The starting design was a 66-residue, three-helix minibinder set against the C-terminal tail and neighbouring helices of probable glutathione S-transferase 7 from Caenorhabditis elegans.

Target sequence: MVHYKVSYFPIRGAGEIARQILAYAGQDFEDNRIPKEEWPAVKPSTPFGQLPLLEVDGKVLAQSHAIARYLARQFGINGKCAWEEAQVNSVADQFKDYLNEVRPYFMVKMGFAEGDLDALAKDVFLPGFKKHYGFFANFLKSAGSGYLVGDSLTFVDLLVAQHTADLLAANAALLDEFPQFKAHQEKVHSNANIKKWLETRPVTPF

Starting binder sequence: SAMQKLANNYSKQERLNVLKEAARRFALALKAFEKGEPGSEKMFKRATKDLAYAIRFFMAAKDFQQ

All structures and changes in binding described here were computed rather than measured.

On the binder's first helix, Lys5 formed a salt bridge with target Glu114, Leu6 lay against target Met110 and Phe206, and Asn9 hydrogen-bonded to the backbone of target Val108 and Lys109. On the second, Glu14 paired with target Lys109, while Asn17 and Arg25 bonded to the target backbone. Binder Val18, Glu21, Ala22, Asp50, Tyr53 and Phe57 gathered around Val203 and Pro205 of the tail. Throughout, residues numbered above 100 belong to the target, and lower numbers to the binder unless stated otherwise. Each mutant was made from, and compared with, the best design so far, called the incumbent.

Predicted binding after Y53I was essentially unchanged. Tyr53, on the third helix, had rested on target Pro205, whereas the smaller isoleucine found no steady partner. The Lys5 salt bridge also disappeared, but new contacts from Tyr10 to Phe206 and Arg46 to Pro202 may have compensated. The starting design remained the incumbent.

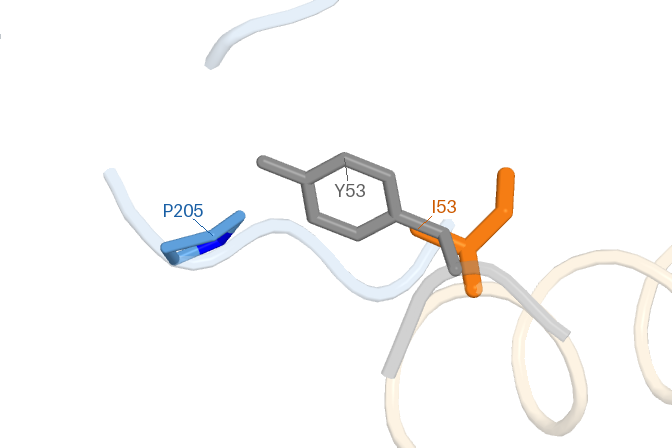
Y53I beside target Pro205, with the old side chain in gray, the new one in orange and the target in blue. Each close-up shows one of several predicted models, with close polar atoms joined by dashes; the text goes by what most predictions agree on, which may be fewer bonds.

The mutant combining Y10F, E41R and R46Q was computed to be beneficial and became the incumbent. In the loop after the first helix, Tyr10 had touched only target Lys109, but Phe10 also reached Pro205 and Phe206. Losing the hydroxyl plausibly suited these nonpolar neighbours. On the third helix, Gln46 settled against Pro202, which arginine had only grazed, and position 41 stayed out of contact. No single mutation could be credited.

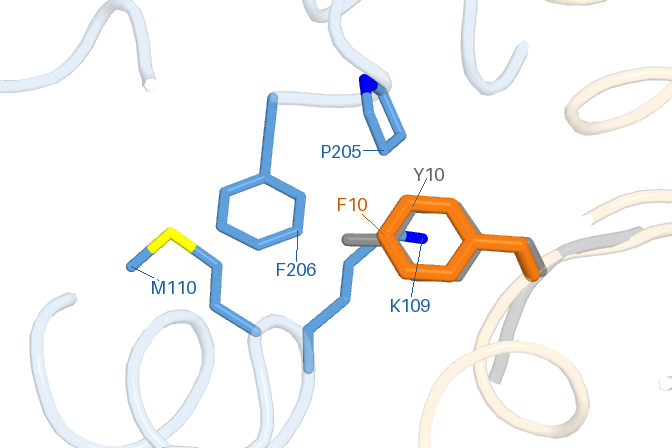
Y10F among target Lys109, Met110, Pro205 and Phe206.

Together, R41E, Q46R and D50S had a neutral influence on modelled binding and were not retained. Ser50 kept the aspartate's hydrogen bond to the target backbone at Val203 but lost Pro202, while the restored Arg46 touched Pro202 and bonded to the backbone of Thr200. Undoing two earlier mutations without cost pointed toward Phe10 as the useful one, although D50S clouded the comparison.

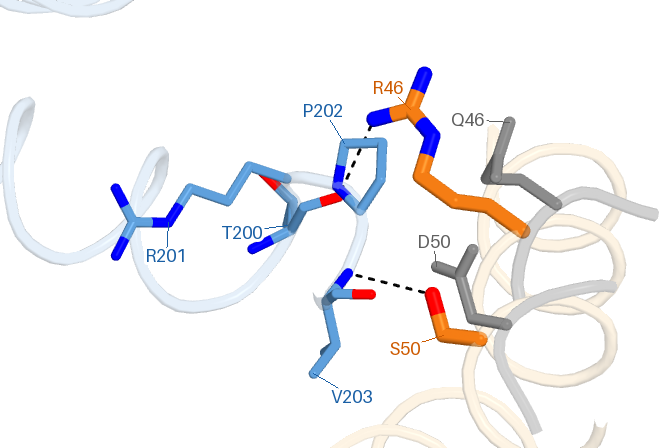
D50S and Q46R alongside target Thr200 to Val203.

The binder bearing E21N and R25K was predicted to hold the target slightly less well than the incumbent. Asn21 still lay against target Val203. Arg25, however, had bonded to the backbone of Leu198, Glu199 and Arg201, where the target's last helix runs into the tail, and Lys25 here kept only the Arg201 bond. Either mutation could have been responsible, and the pair was dropped.

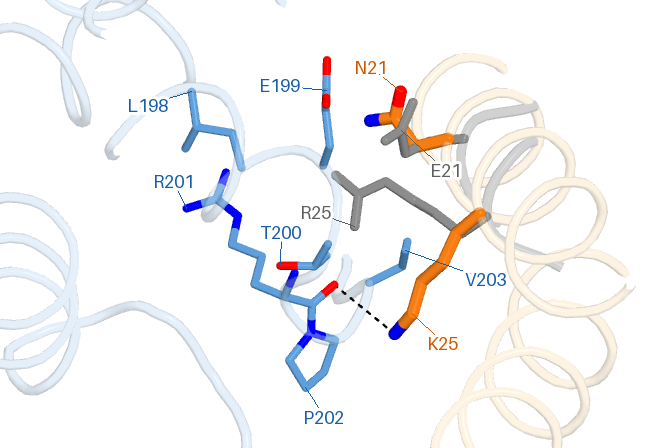
R25K and E21N alongside target Leu198 to Val203.

M43R was likely a wash, according to the prediction, and was not kept. Neither methionine nor arginine at this third-helix position made steady contact with the target, so the added charge presumably had little to act on.

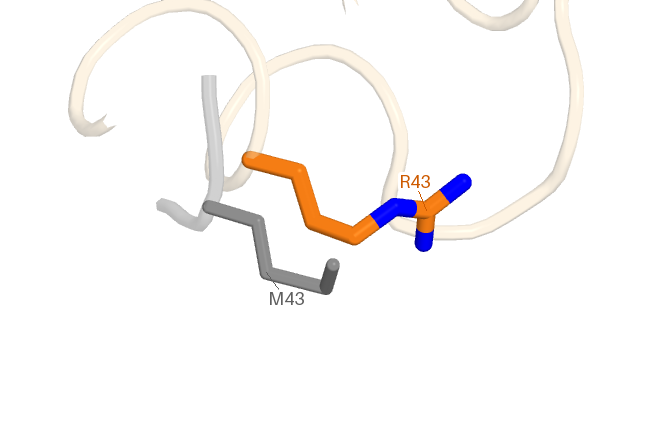
M43R on the binder, with no target residue near enough to draw.

Predicted binding improved after R25K alone, and this mutant became the incumbent. With Glu21 present, Lys25 bonded to the backbone of target Leu198 and Arg201 and leaned on Glu199 and Val203. The contacts did not explain the gain, since lysine made fewer than arginine and sat near the like charge of Arg201. The result did implicate E21N in the earlier setback, showing how one mutation can mask another's benefit.

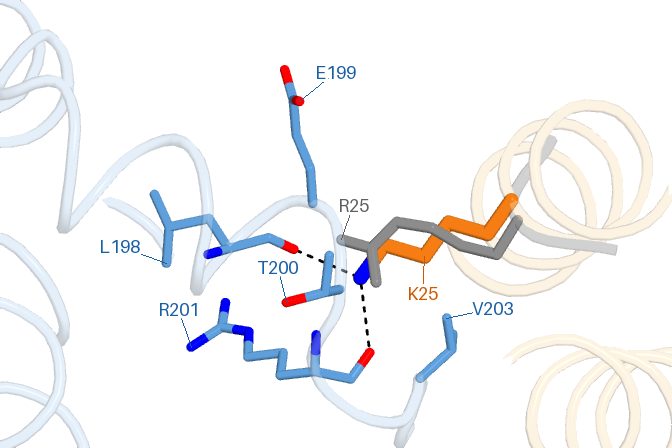
R25K with target Leu198 to Arg201 and Val203.

The combination of A22Y, K25L and Q46M was computed to be severely detrimental and gave no reliable bound structure. Ala22 had fitted against target Val203, where tyrosine may have been too large, and a leucine side chain could not reproduce the hydrogen bonds of Lys25. Neither explanation could be separated from the change at Gln46, beside Pro202.

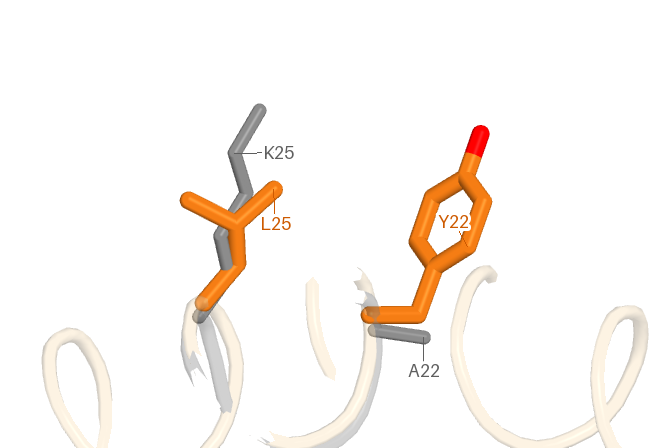
K25L and A22Y, with the old binder laid onto the new pose and no target residue near enough to draw.

L6F, K25Q and Y53F jointly had little effect on modelled binding, so the incumbent stood. Phe6 added target Pro205 to the leucine's contacts, Phe53 stayed on that proline without a hydroxyl, and Gln25 bonded to the backbone of Glu199 and Arg201. Arg24 gained a backbone bond to Glu199 while Asn17 lost its bond to Ala169, among other shifts that apparently cancelled out.

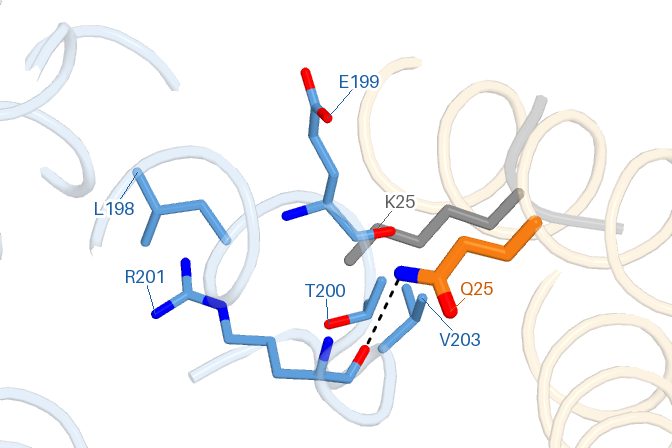
K25Q with target Leu198 to Arg201 and Val203.

The binder carrying E14W and N17W was expected to stick far worse than the incumbent, and it could not be placed on the target with confidence. Glu14 had supplied the salt bridge to target Lys109, and Asn17 the backbone bond to Ala169. Two bulky indoles on successive helical turns probably crowded this site, besides removing the charge pair.

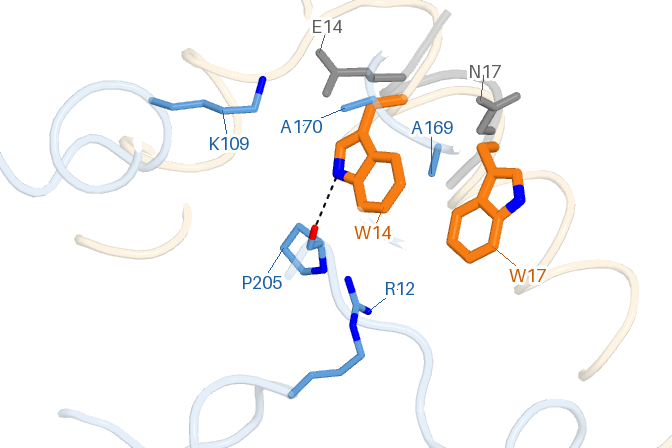
E14W and N17W with target residues Arg12, Lys109, Ala169, Ala170 and Pro205.

Q4E with K25H was predicted to be a slight improvement, and both mutations were carried forward. His25 bonded to the backbone of target Leu198, Glu199 and Arg201 and packed more broadly than lysine, as might suit a flat ring with polar nitrogens. Leu28 also met Glu199, Met43 met Thr200, and Phe10 picked up Pro205 again. Position 4 had no steady contact before or after, making histidine the likelier, though unproven, contributor.

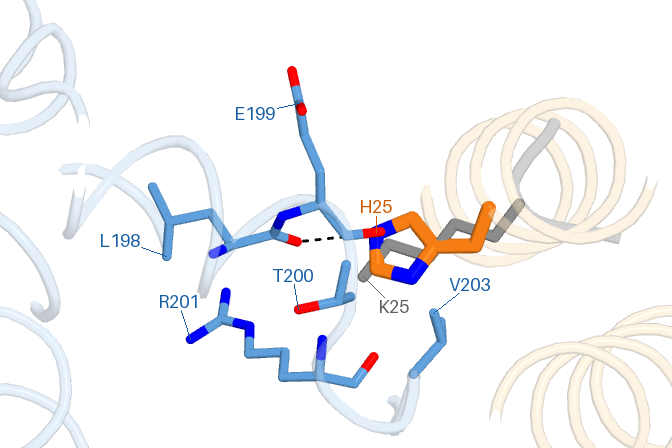
K25H with target Leu198 to Arg201 and Val203.

Computed binding after E4R and H25Q was slightly reduced. Arg4 remained clear of the target, while Gln25 lost the bond to Leu198 and some of the ring's packing. Contacts made by Phe10, Asn17 and Leu28 lapsed too. Glutamine seemed a workable but less complete partner for this stretch of backbone, and the incumbent was retained.

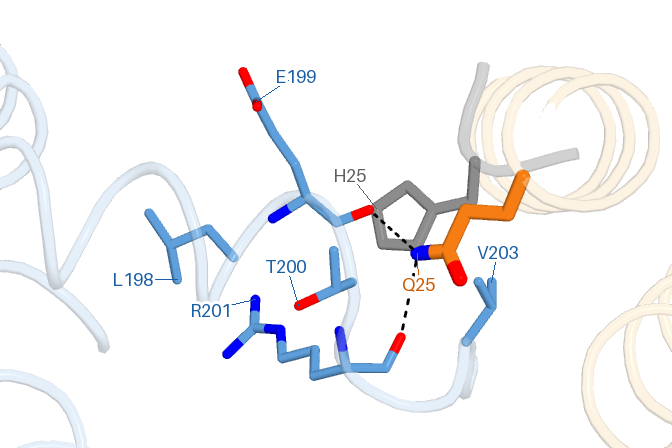
H25Q with target Leu198 to Arg201 and Val203.

The prediction for N9W with E14F was strongly unfavorable, and no dependable complex emerged. Asn9 and Glu14 had held target Lys109 in complementary ways, one through its backbone and the other through its charge. Large aromatic groups were probably poor substitutes for this polar arrangement.

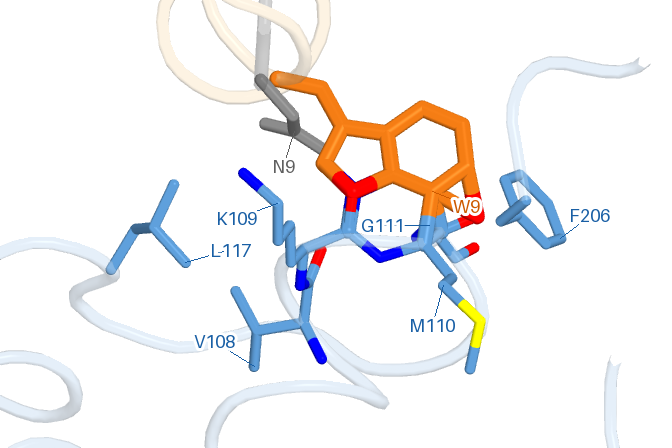
N9W among target Val108 to Gly111, Leu117 and Phe206.

N9Y, E14F and H25L together greatly disfavored modelled binding, again leaving the binder's placement uncertain. The mutations replaced both polar partners of target Lys109 and the histidine that bonded to the start of the tail. Hydrophobic surface apparently could not stand in for these more specific interactions.

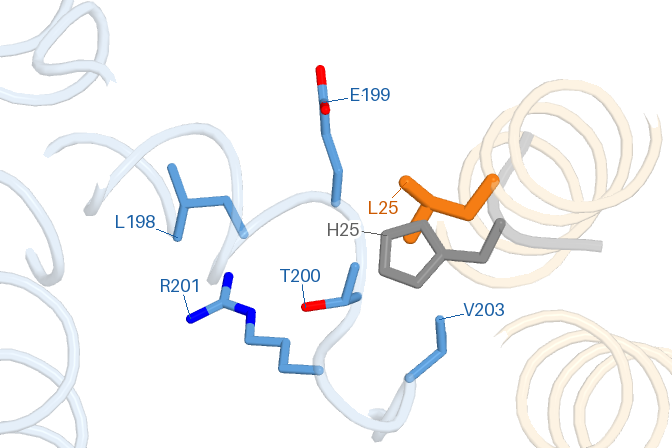
H25L with target Leu198 to Arg201 and Val203.

With E14W and Q46A, the binder was predicted to grip far less well than the incumbent. Trp14 touched target Asp166, Ala169, Ala170 and Pro205, even bonding to the proline's backbone, but it gave up the salt bridge. Ala46 no longer reached Pro202, and Asn17 and His25 lost backbone bonds. More contacts at one position did not amount to a better interface.

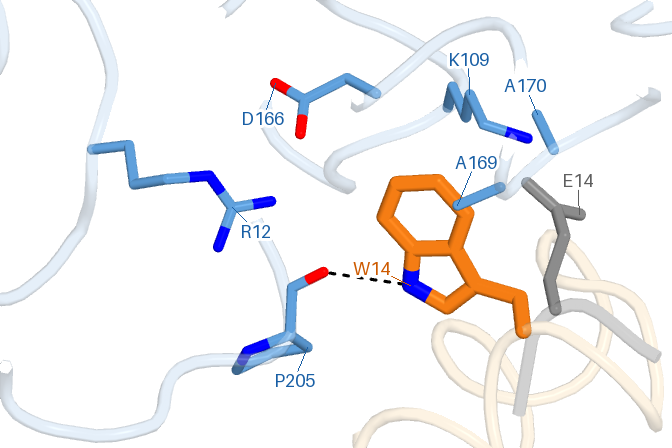
E14W with target residues Arg12, Lys109, Asp166, Ala169, Ala170 and Pro205.

K5N, L6W and E21I amounted to a large predicted setback. Asn5 lost a marginal contact with target Glu114, Trp6 exchanged Met110 for Pro205, and Ile21 stayed on Val203 without the glutamate's charge. Phe10 and His25 both lost packing, suggesting a disturbance across the interface. As with E21N, removing Glu21 may have contributed.

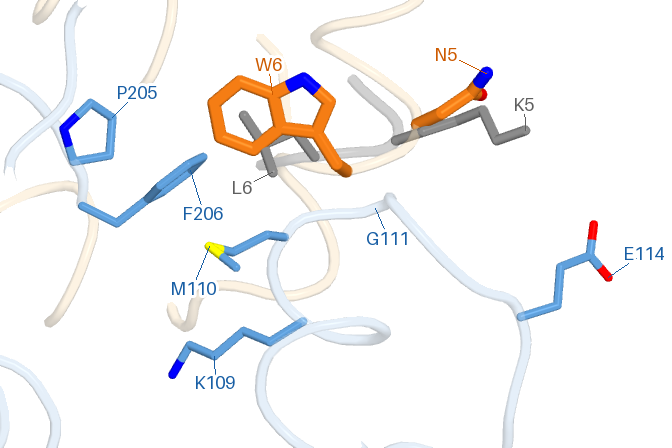
L6W and K5N with target Lys109 to Gly111, Glu114, Pro205 and Phe206.

Modelled binding fell sharply after L6F, A22F and L28R. Both phenylalanines kept their predecessors' partners, and Arg28 bonded to the backbone of target Glu199. However, Phe10 traded Pro205 and Phe206 for Met110, and Asn17 lost Ala169. Because L6F had appeared in a neutral mutant, suspicion fell on bulk at position 22 or charge at position 28.

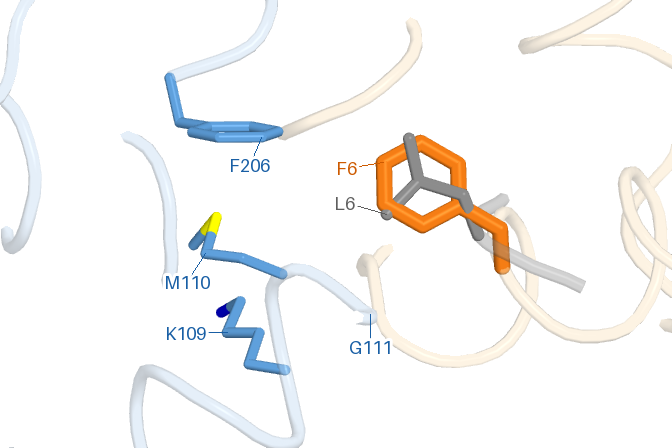
L6F with target Lys109 to Gly111 and Phe206.

The mutant with E14F, H25N and Y53M was computed to be highly detrimental and had no trustworthy bound pose. It lacked the charge that had paired with target Lys109 and the rings that had rested on Val203 and Pro205. Its resemblance to the other Glu14 mutants suggested that the missing salt bridge mattered.

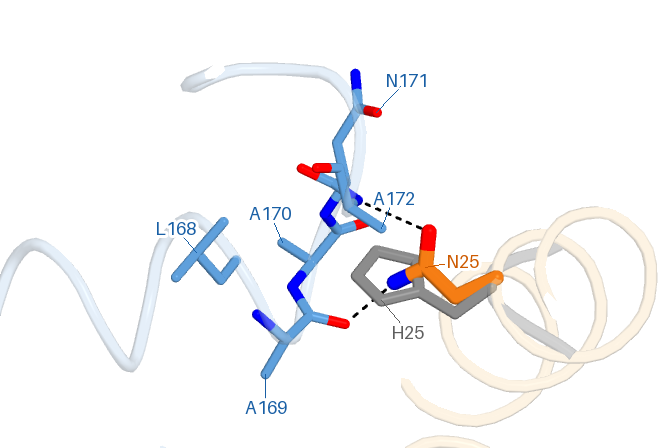
H25N with target Leu168 to Ala172, the old binder laid onto the new pose.

K5Y with L28E disfavored predicted binding. Tyr5 only brushed the target loop around Glu114, while Glu28 lost the leucine's contact with Glu199, possibly through repulsion between the two carboxylates. Nearby, His25 lost its bond to Leu198 and its packing against Arg201. Neither mutation was kept.

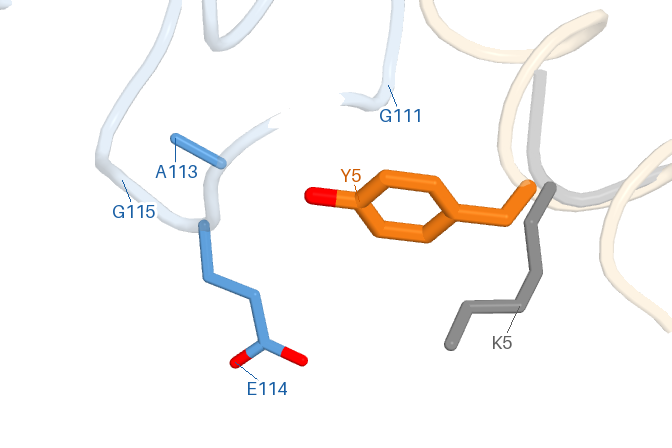
K5Y with target Gly111, Ala113, Glu114 and Gly115.

The best design overall therefore carried Q4E, Y10F, R25H, E41R and R46Q relative to the start. It was predicted to bind far better than the starting design, with a confidently modelled interface.

Final binder sequence: SAMEKLANNFSKQERLNVLKEAARHFALALKAFEKGEPGSRKMFKQATKDLAYAIRFFMAAKDFQQ

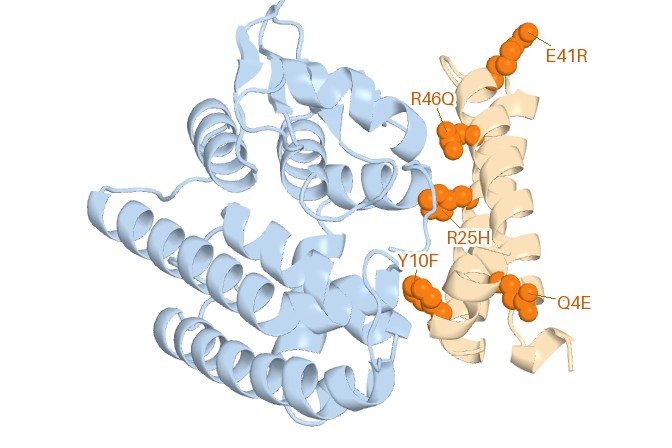
The final complex, with the target in pale blue, the binder in pale orange and side chains that differ from the start as orange spheres.

The predictions favored a binder with polar anchors on either side of a snug, largely nonpolar centre. On one side, Glu14 supplied a negative charge for target Lys109, with the small amides Asn9 and Asn17 bonding to the target backbone. On the other, position 25 was best served by a hydrogen-bond donor for the backbone from Leu198 to Arg201, with lysine ahead of arginine and the histidine design slightly ahead again. Between them, Leu6 and Phe10 covered target Met110, Pro205 and Phe206, helped at the proline by Val18, Phe57 and the more tolerant position 53. Acidic Glu21 and small Ala22 flanked Val203, while Gln46 and Asp50 met Pro202.

The predictions argued against aromatic replacements for Asn9, Glu14 or Asn17, bulk at position 22, leucine at 25, loss of Glu21 and charge in place of Leu28. These warnings came from combined mutations, so each was an inference, but the most consistent concerned Glu14: every mutant that exchanged it for an aromatic residue was predicted to bind far worse.